The target is an archaeal adenylate kinase, an enzyme that interconverts adenine nucleotides. The site spans neighbouring strands and the helices around them, mixing hydrophobic and charged side chains.

Target sequence: MEKILFTGPPGSGKGTQAKLLKKYGYIHLSSGDLIRNSKDSVIVDYRENGGYVKGKFLLDELIFKMLNEEISKFPENSKGYILDGFVRNIKQAKDAKKRRLLDKVFYFIINKNTSIERRMKRKEERTDDKPESMESRLEVYKKETEPILEYLKENFEFYSVDASHTIEEIHKEVKRILKLD

The binder is a nanobody, numbered sequentially along its chain, and starts as: DVQLVESGGGLVQPGGSLRLSCAYSGSIYSIDRMDWYRQAPGKERELVAGINLGRRGRADSTNYADSVKGRFTISRDSAKNTVYLQMNSLKPEDTAVYYCNARVITGFFLDNYWGQGTQVTVSS

Modelled complex:
């Protein structure tokens, strides 16, 4: 069973790519979906009351427990799983390694100009994003994610994916790396 | 900056073999992956083979276009900072300019560096 993490900056399209792999037998596990669908009282409180959960480490432990429970339900012949929206800090990366939750990391990277262009095009349609806000969000992502990126490169099989191409071209590259048809 | 120099191209008969080399220099620690591409006249540049550089004793991971699987082998000599493409059982369809590419990740920026290319011609 292949244990895969899809990660990358906002707007990289990693969720779309994870969904495209379902037809090859990969199970897409989204942290957002686990949180939205959970009946656990701590997660429900987090979801409904503005995200205040006593002790952020407690929330992390619950997320990993829920993830492990979902994985335990997989058929023996499952191709693997793709984690999306997990591993957002160095502690989570270390926990994922300790718990043997990952073997492979796909880092969906887009250059600064491509990310700005995609968001500005959506701004014309939505009006709530500004170029300065997007650049600030990229800087915050860089500061929070750069230590995680080095850890991922050093501790897992690491593949970069150029996400500035079309959905179909990116999917073709991912299939090639995974040795799929 | 990364500099790439390809060599080893030439004229070969169908069924023959060639070994392409790509020497890389400069800021090589930031190289994440190296690829061979090819471009035949009037066609778009296409990926042939890729190698993801392993860290901490992990082996390099290789992958191939369907059209070259079983015939071409990509490999790396890290001591010589060189990536190779061994091309066996060459066909006229393999005629193209072959380009080496290095993918570099620096923080959140992805950069691609290209060599100038080397011609491979497969003809009777």
């Amino acid at each position: 069973m292949e244990k895969i993490l899809f990660t990358g900056p906002p707007g990289s399209g990693k969720g779309t790519q994870a969904k495209l792999l379902k037809k090859y037998g990969y199970i897409h596990l989204s942290s957002g979906d686990l949180i939205r669908n959970s009946k656990d009282s701590v997660i429900v409180d987090y979801r409904e009351n503005g995200g205040y959960v006593k002790g952020k480490f407690l929330l992390d432990e619950l997320i990993f427990k829920m993830l492990n429970e979902e994985i335990s339900k997989f058929p023996e012949n499952s191709k693997g799983y793709i984690l999306d929206g997990f591993v957002r800090n160095i502690k989570q990366a270390k926990d994922a390694k300790k718990r043997r939750l990952l073997d492979k990391v796909f880092y969906f990277i887009i250059n600064k100009n491509t990310s700005i262009e995609r968001r500005m095009k959506r701004k014309e349609e939505r009006t709530d994003d500004k170029p300065e806000s997007m650049e600030s969000r990229l800087e915050v992502y860089k500061k929070e994610t750069e230590p995680i990126l080095e850890y991922l490169k050093e501790n897992f099989e690491f593949y970069s994916v150029d996400a500035s191409h079309t959905i179909e071209e990116i999917h073709k590259e991912v299939k090639r790396i995974l040795k799929l048809d | 900056d990364v500099q790439l120099v390809e060599s080893g191209g030439g004229l070969v008969q169908p069924g023959g073999s060639l070994r392409l080399s790509c020497a890389y220099s400069g800021s090589i620690y930031s190289i994440d992956r190296m690829d061979w591409y090819r471009q035949a006249p009037g066609k778009e540049r296409e990926l042939v083979a890729g190698i993801n550089l392993g860290r901490r004793g992990r082996a390099d991971s290789t992958n191939y276009a369907d059209s070259v699987k079983g015939r071409f082998t990509i490999s790396r000599d890290s001591a010589k900072n060189t990536v190779y493409l061994q091309m066996n059982s060459l066909k006229p369809e393999d005629t193209a300019v072959y380009y080496c590419n290095a993918r570099v990740i620096t923080g959140f920026f992805l950069d691609n560096y290209w060599g100038q290319g080397t011609q491979v011609t497969v003809s009777s």

All structures and binding effects here are computed from modelled interfaces, not measured. Each mutant is built on the running best and compared with it, and substitutions always refer to the binder.

In CDR2, R56 forms a salt bridge with target E154, while F108 in CDR3 rests against target Y141, K142 and T145. Would you expect R56M/F108Y to help the binder engage the target? No, it is predicted to hinder engagement. The mutant has no reliable placement, but methionine cannot keep the salt bridge, and the added hydroxyl may also be unwelcome.

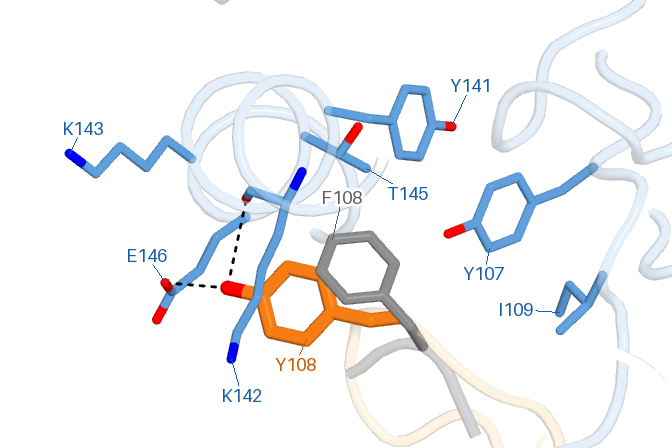
F108Y near target Y141, K142 and T145, with the old side chain gray, the new one orange and target residues blue. Here and below, any dashes link polar atoms that lie close in one sampled model; some don't hold up in repeat predictions, and the text doesn't count them.

D32 in CDR1 hydrogen-bonds to target S160, and F108 lies against target Y141. Does D32L/F108A sacrifice binding strength? Yes, predicted strength falls. The binding geometry is uncertain, though losing a polar anchor or most of a hydrophobic side chain could each be costly.

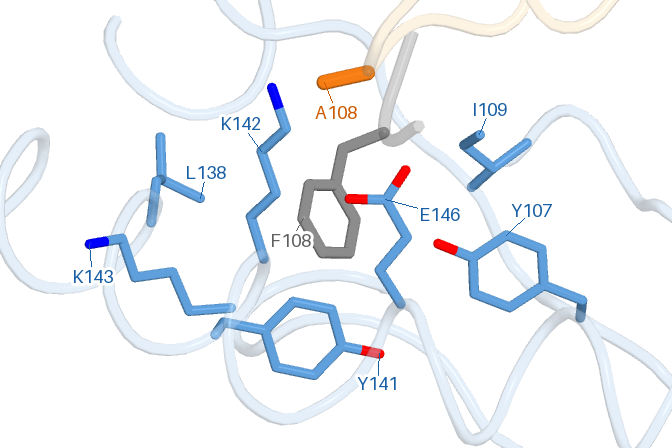
F108A, overlaid on the earlier pose, near target L138, Y141 and K142.

R58 in CDR2 hydrogen-bonds to the backbone of target E154, and G107 in CDR3 grazes target Y107, E146 and L149. Which way does affinity move with R58K/G107E? Downward, by prediction, with no dependable pose. Lysine offers fewer hydrogen-bond donors than arginine, and the new glutamate might repel target E146.

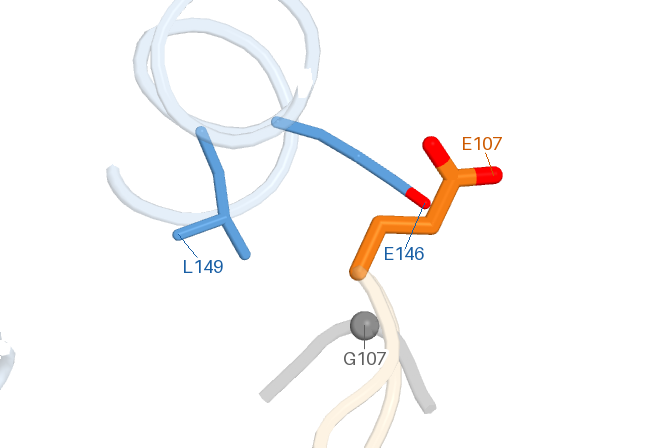
G107E, overlaid on the earlier pose, beside target E146 and L149.

R55 in CDR2 pairs with target E150 and E154, and F109 in CDR3 leans on target K112. Does R55V/F109L strengthen the binder's hold? No, modelled binding gets weaker. The complex is poorly defined, but valine plausibly leaves those glutamates without a partner.

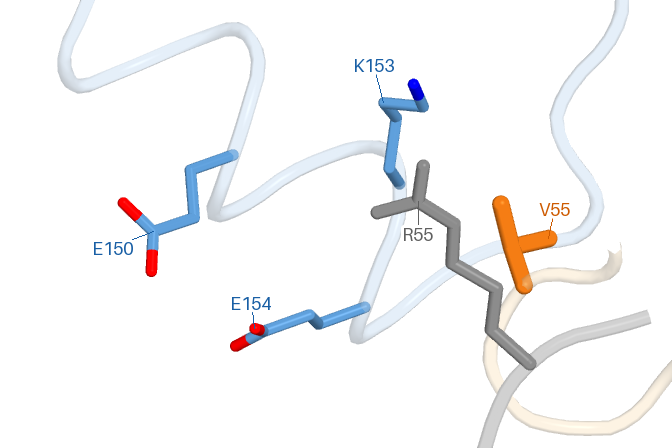
R55V beside target E150, K153 and E154.

G50 in CDR2 just brushes target R176, and G107 sits lightly by target E146 and L149. Would G50R/G107T strengthen the grip? No, the expected grip weakens, and no clear pose emerges. Arginine could repel target R176, or either glycine may occupy a spot with little room.

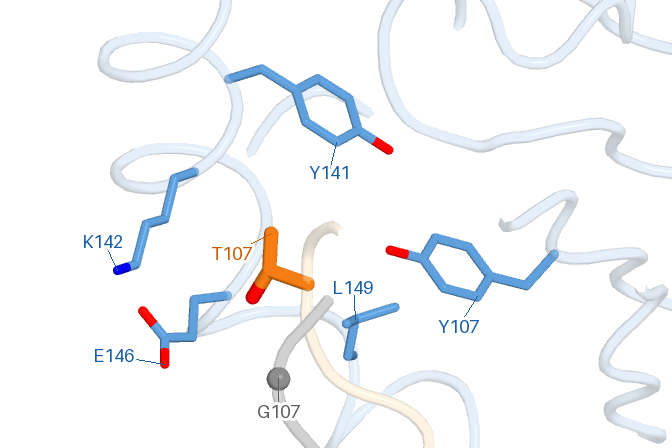
G107T near target Y107, E146 and L149.

R56 pairs with target E154, while R103 in CDR3 pairs with target E173 and bonds to the backbone of target S160. Would you expect R56G/R103W to help engagement? No, engagement is predicted to suffer. Although the placement is unreliable, removing positive charges that face glutamates is a likely cause.

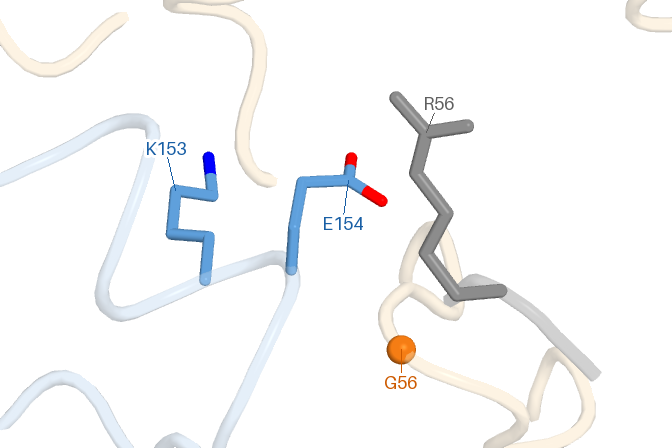
R56G beside target K153 and E154.

I105 in CDR3 nestles against target Y107, I109 and S160, and F108 against target Y141. Does I105D/F108Y sacrifice strength? Yes, computed strength drops, without a settled pose. Aspartate probably suits that largely hydrophobic patch poorly, though F108Y may share the blame.

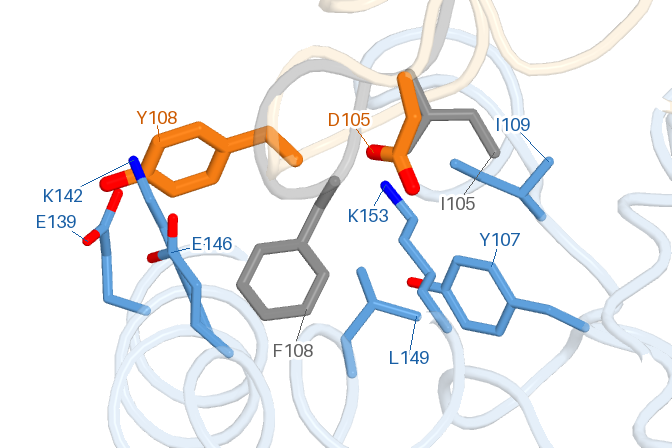
F108Y and I105D, overlaid on the earlier pose, near target Y107, I109, K142 and K153.

N52 in CDR2 touches target Y159, and R103 links target S160 and E173. Where does affinity go with N52R/R103W? The prediction is downward. No trustworthy contacts are available, but tryptophan cannot replace the salt bridge, and arginine may fit badly at 52.

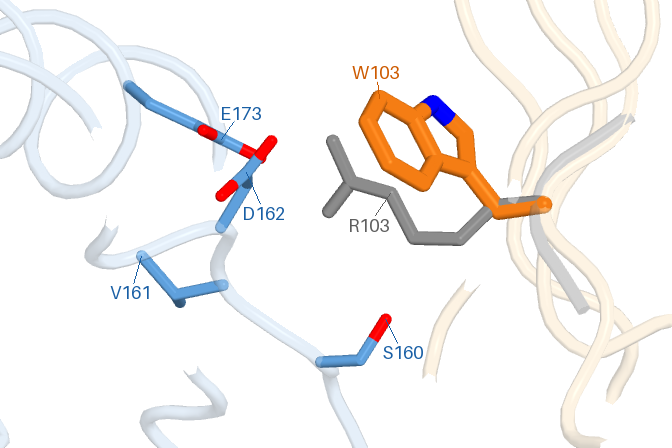
R103W, overlaid on the earlier pose, near target S160, D162 and E173.

F108 meets target Y141, K142 and T145, whereas D111 in CDR3 has no lasting target contact. Does F108M/D111E strengthen the hold? Yes, predicted binding is far stronger, and this mutant becomes the running best.

M108 stays against target Y141 and K142, and its backbone bonds to target E146. E111 forms a salt bridge with target K112. Binder L110 gains a backbone bond to target I110, although binder R33 loses its bridge to target E173. Glutamate's extra reach and methionine's flexibility may seat CDR3 better, but their contributions cannot be separated.

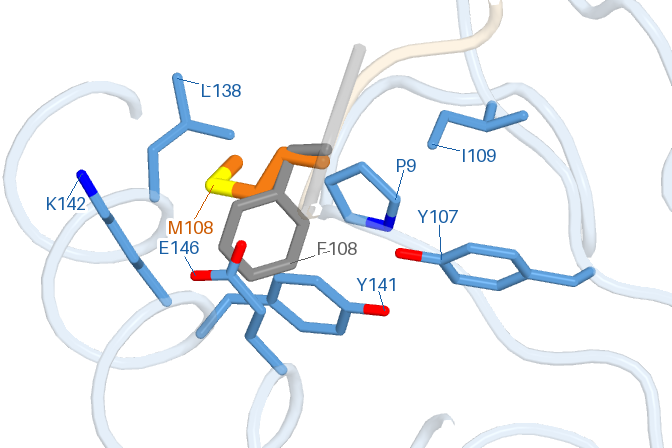
F108M near target L138, Y141, K142 and E146.

R56 still pairs with target E154, and F109 now touches target K112 and S115. Would R56K/F109L strengthen the grip? No, modelled binding stays roughly where it was, and the running best stands. Lysine keeps the salt bridge, suggesting that charge is what counts at 56. Leucine makes only glancing contact with target I109 and K112, so the ring at 109 seems dispensable here.

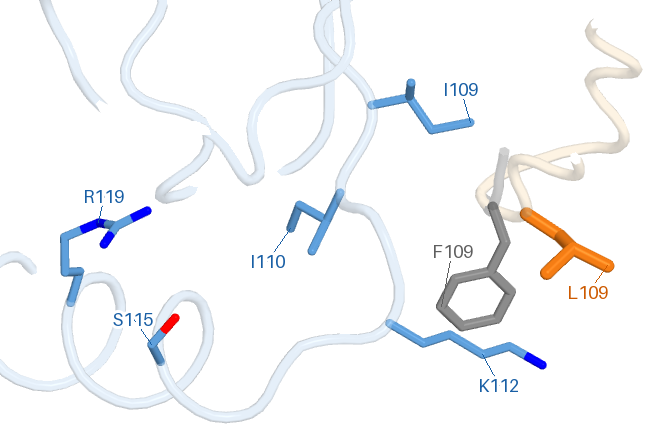
F109L near target I109, K112 and S115.

R58 bonds to the backbone of target K153, E154 and F156, while R103 holds target S160 and E173. Would you expect R58E/R103K to help? No, it should greatly hinder engagement, according to the prediction. The pose is unresolved, but glutamate cannot donate hydrogen bonds to backbone carbonyls, and lysine may not span both of R103's partners.

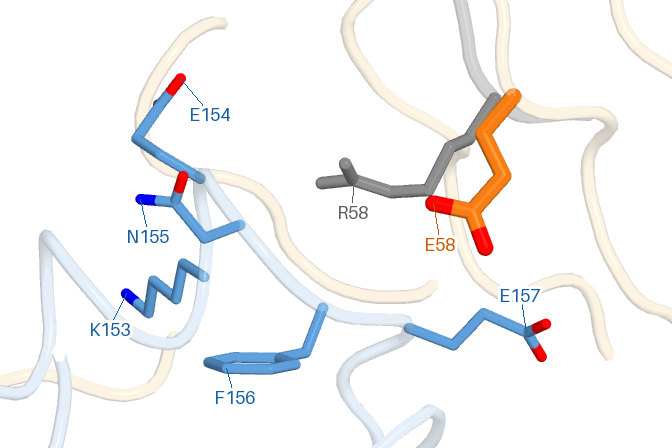
R58E, overlaid on the earlier pose, beside target K153, E154 and F156.

N52 touches target Y159, and M108 contacts target Y141, K142 and E146. Does N52R/M108F sacrifice strength? Yes, the predicted loss is large, with no credible placement. Restoring phenylalanine may undo part of the earlier gain, but N52R has now appeared in two weaker mutants and is also suspect.

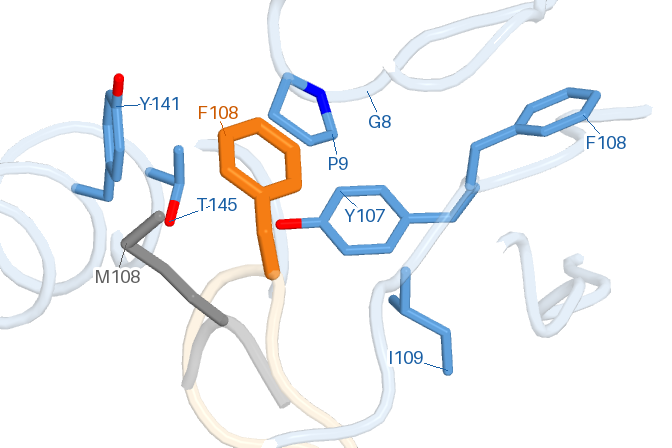
M108F near target Y107, Y141 and T145.

R33 in CDR1 sits near the like-charged target R176, and F109 rests on target K112 and S115. Which direction does affinity take with R33Q/F109W? Computed affinity stays about level, so neither substitution is kept. Q33 touches target Y159, and W109 lies against target K112 and M134. Binder D32 trades its bonds to target S160 for a salt bridge with target K153, so gains and losses may cancel.

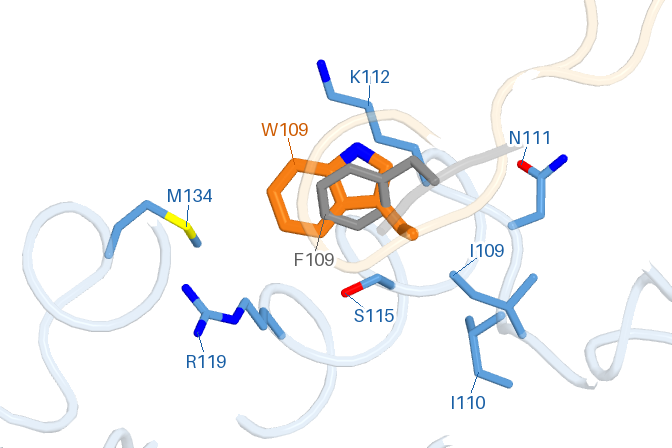
F109W near target K112, S115 and M134.

R56 pairs with target E154. L110 in CDR3 fits against target I109, N111 and D162, bonding backbone to backbone with target I110 and K112. Does R56Y/L110V strengthen the hold? No, predicted binding is much weaker, and the arrangement is uncertain. Tyrosine forfeits the salt bridge, and the shorter, branched valine may disturb the backbone pairing.

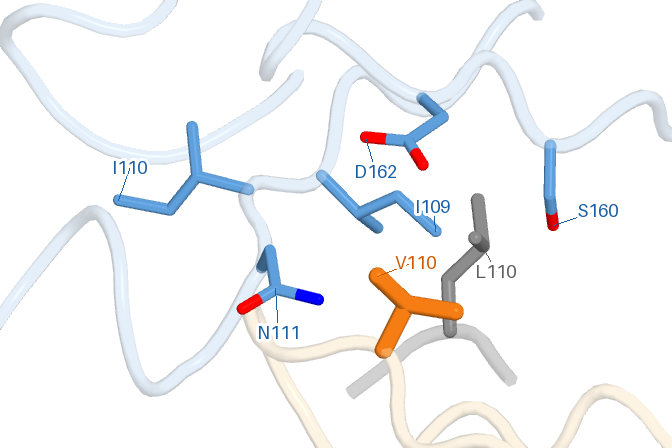
L110V near target I109, I110 and D162.

N52 touches target Y159, while N112 in CDR3 only skims target N111. Would N52Y/N112Y strengthen the grip? Yes, modelled binding strengthens, and both substitutions join the running best.

Y52 lies against target Y159 and I177 and hydrogen-bonds to target E173 and the backbone of target S160. Y112 touches and hydrogen-bonds to target D162. Binder S61 and N63, in the framework, lose hydrogen bonds to target Y159 and R176. Each tyrosine seems to offer a useful pairing of ring and hydroxyl, though neither is tested alone.

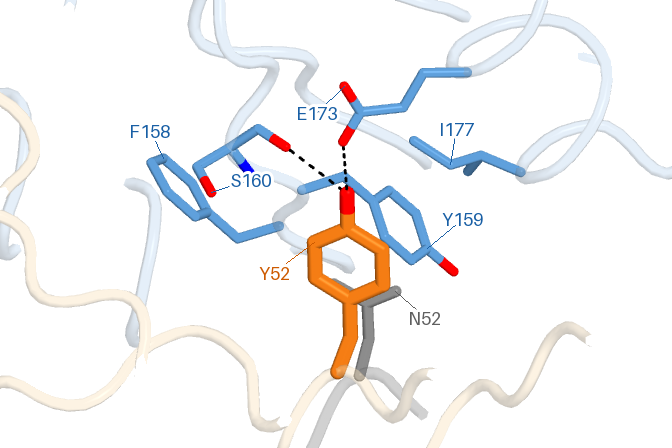
N52Y among target Y159, S160, E173 and I177.

R55 bridges target E150 and E154 beside target K153, and L110 pairs with the backbone of target I110 and K112. Would you expect R55Y/L110V to help engagement? No, it is predicted to hinder it, and the running best stays. Y55 touches target K153 and E154 but forms no salt bridges. V110's backbone bonds shift to target N111 and N113, and binder D32 and Y52 lose their bonds to target S160. Lost charge pairing or a displaced loop could explain the decline.

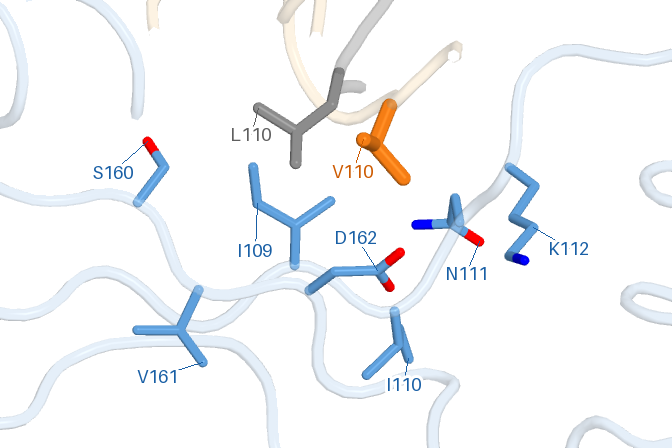
L110V near target I109, N111, K112 and D162.

The best design overall carries N52Y/F108M/D111E/N112Y. It is predicted to bind far better than the start, with moderate confidence in its interface.

Final sequence: DVQLVESGGGLVQPGGSLRLSCAYSGSIYSIDRMDWYRQAPGKERELVAGIYLGRRGRADSTNYADSVKGRFTISRDSAKNTVYLQMNSLKPEDTAVYYCNARVITGMFLEYYWGQGTQVTVSS

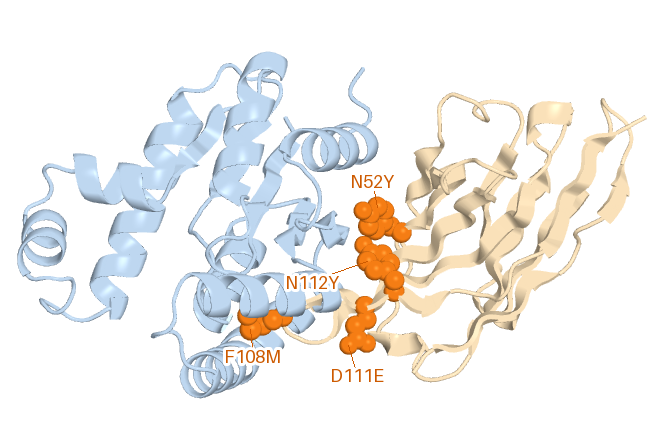
The whole final complex, with the target pale blue, the binder pale orange and side chains that differ from the start as orange spheres.

Because the substitutions come in pairs, preferences at single positions remain inferences. In CDR2, the predictions favor positive charge at 55 and 56 facing target E150 and E154, and arginine at 58 for the neighbouring target backbone. Around target Y159, S160 and E173, they favor tyrosine at 52 and arginine at 103, supported by aspartate at 32.

Elsewhere in CDR3, they favor hydrophobic isoleucine at 105, methionine at 108 against target L138 and Y141, and leucine at 110 with its backbone pairing intact. Glutamate at 111 suits target K112, and tyrosine at 112 suits target D162. Binder positions 33 and 109 appear more forgiving. The predictions argue against removing the positive charge at 55, 56, 58 or 103, placing arginine at 52 or aspartate at 105, shortening 110 to valine, or replacing the glycines at 50 and 107.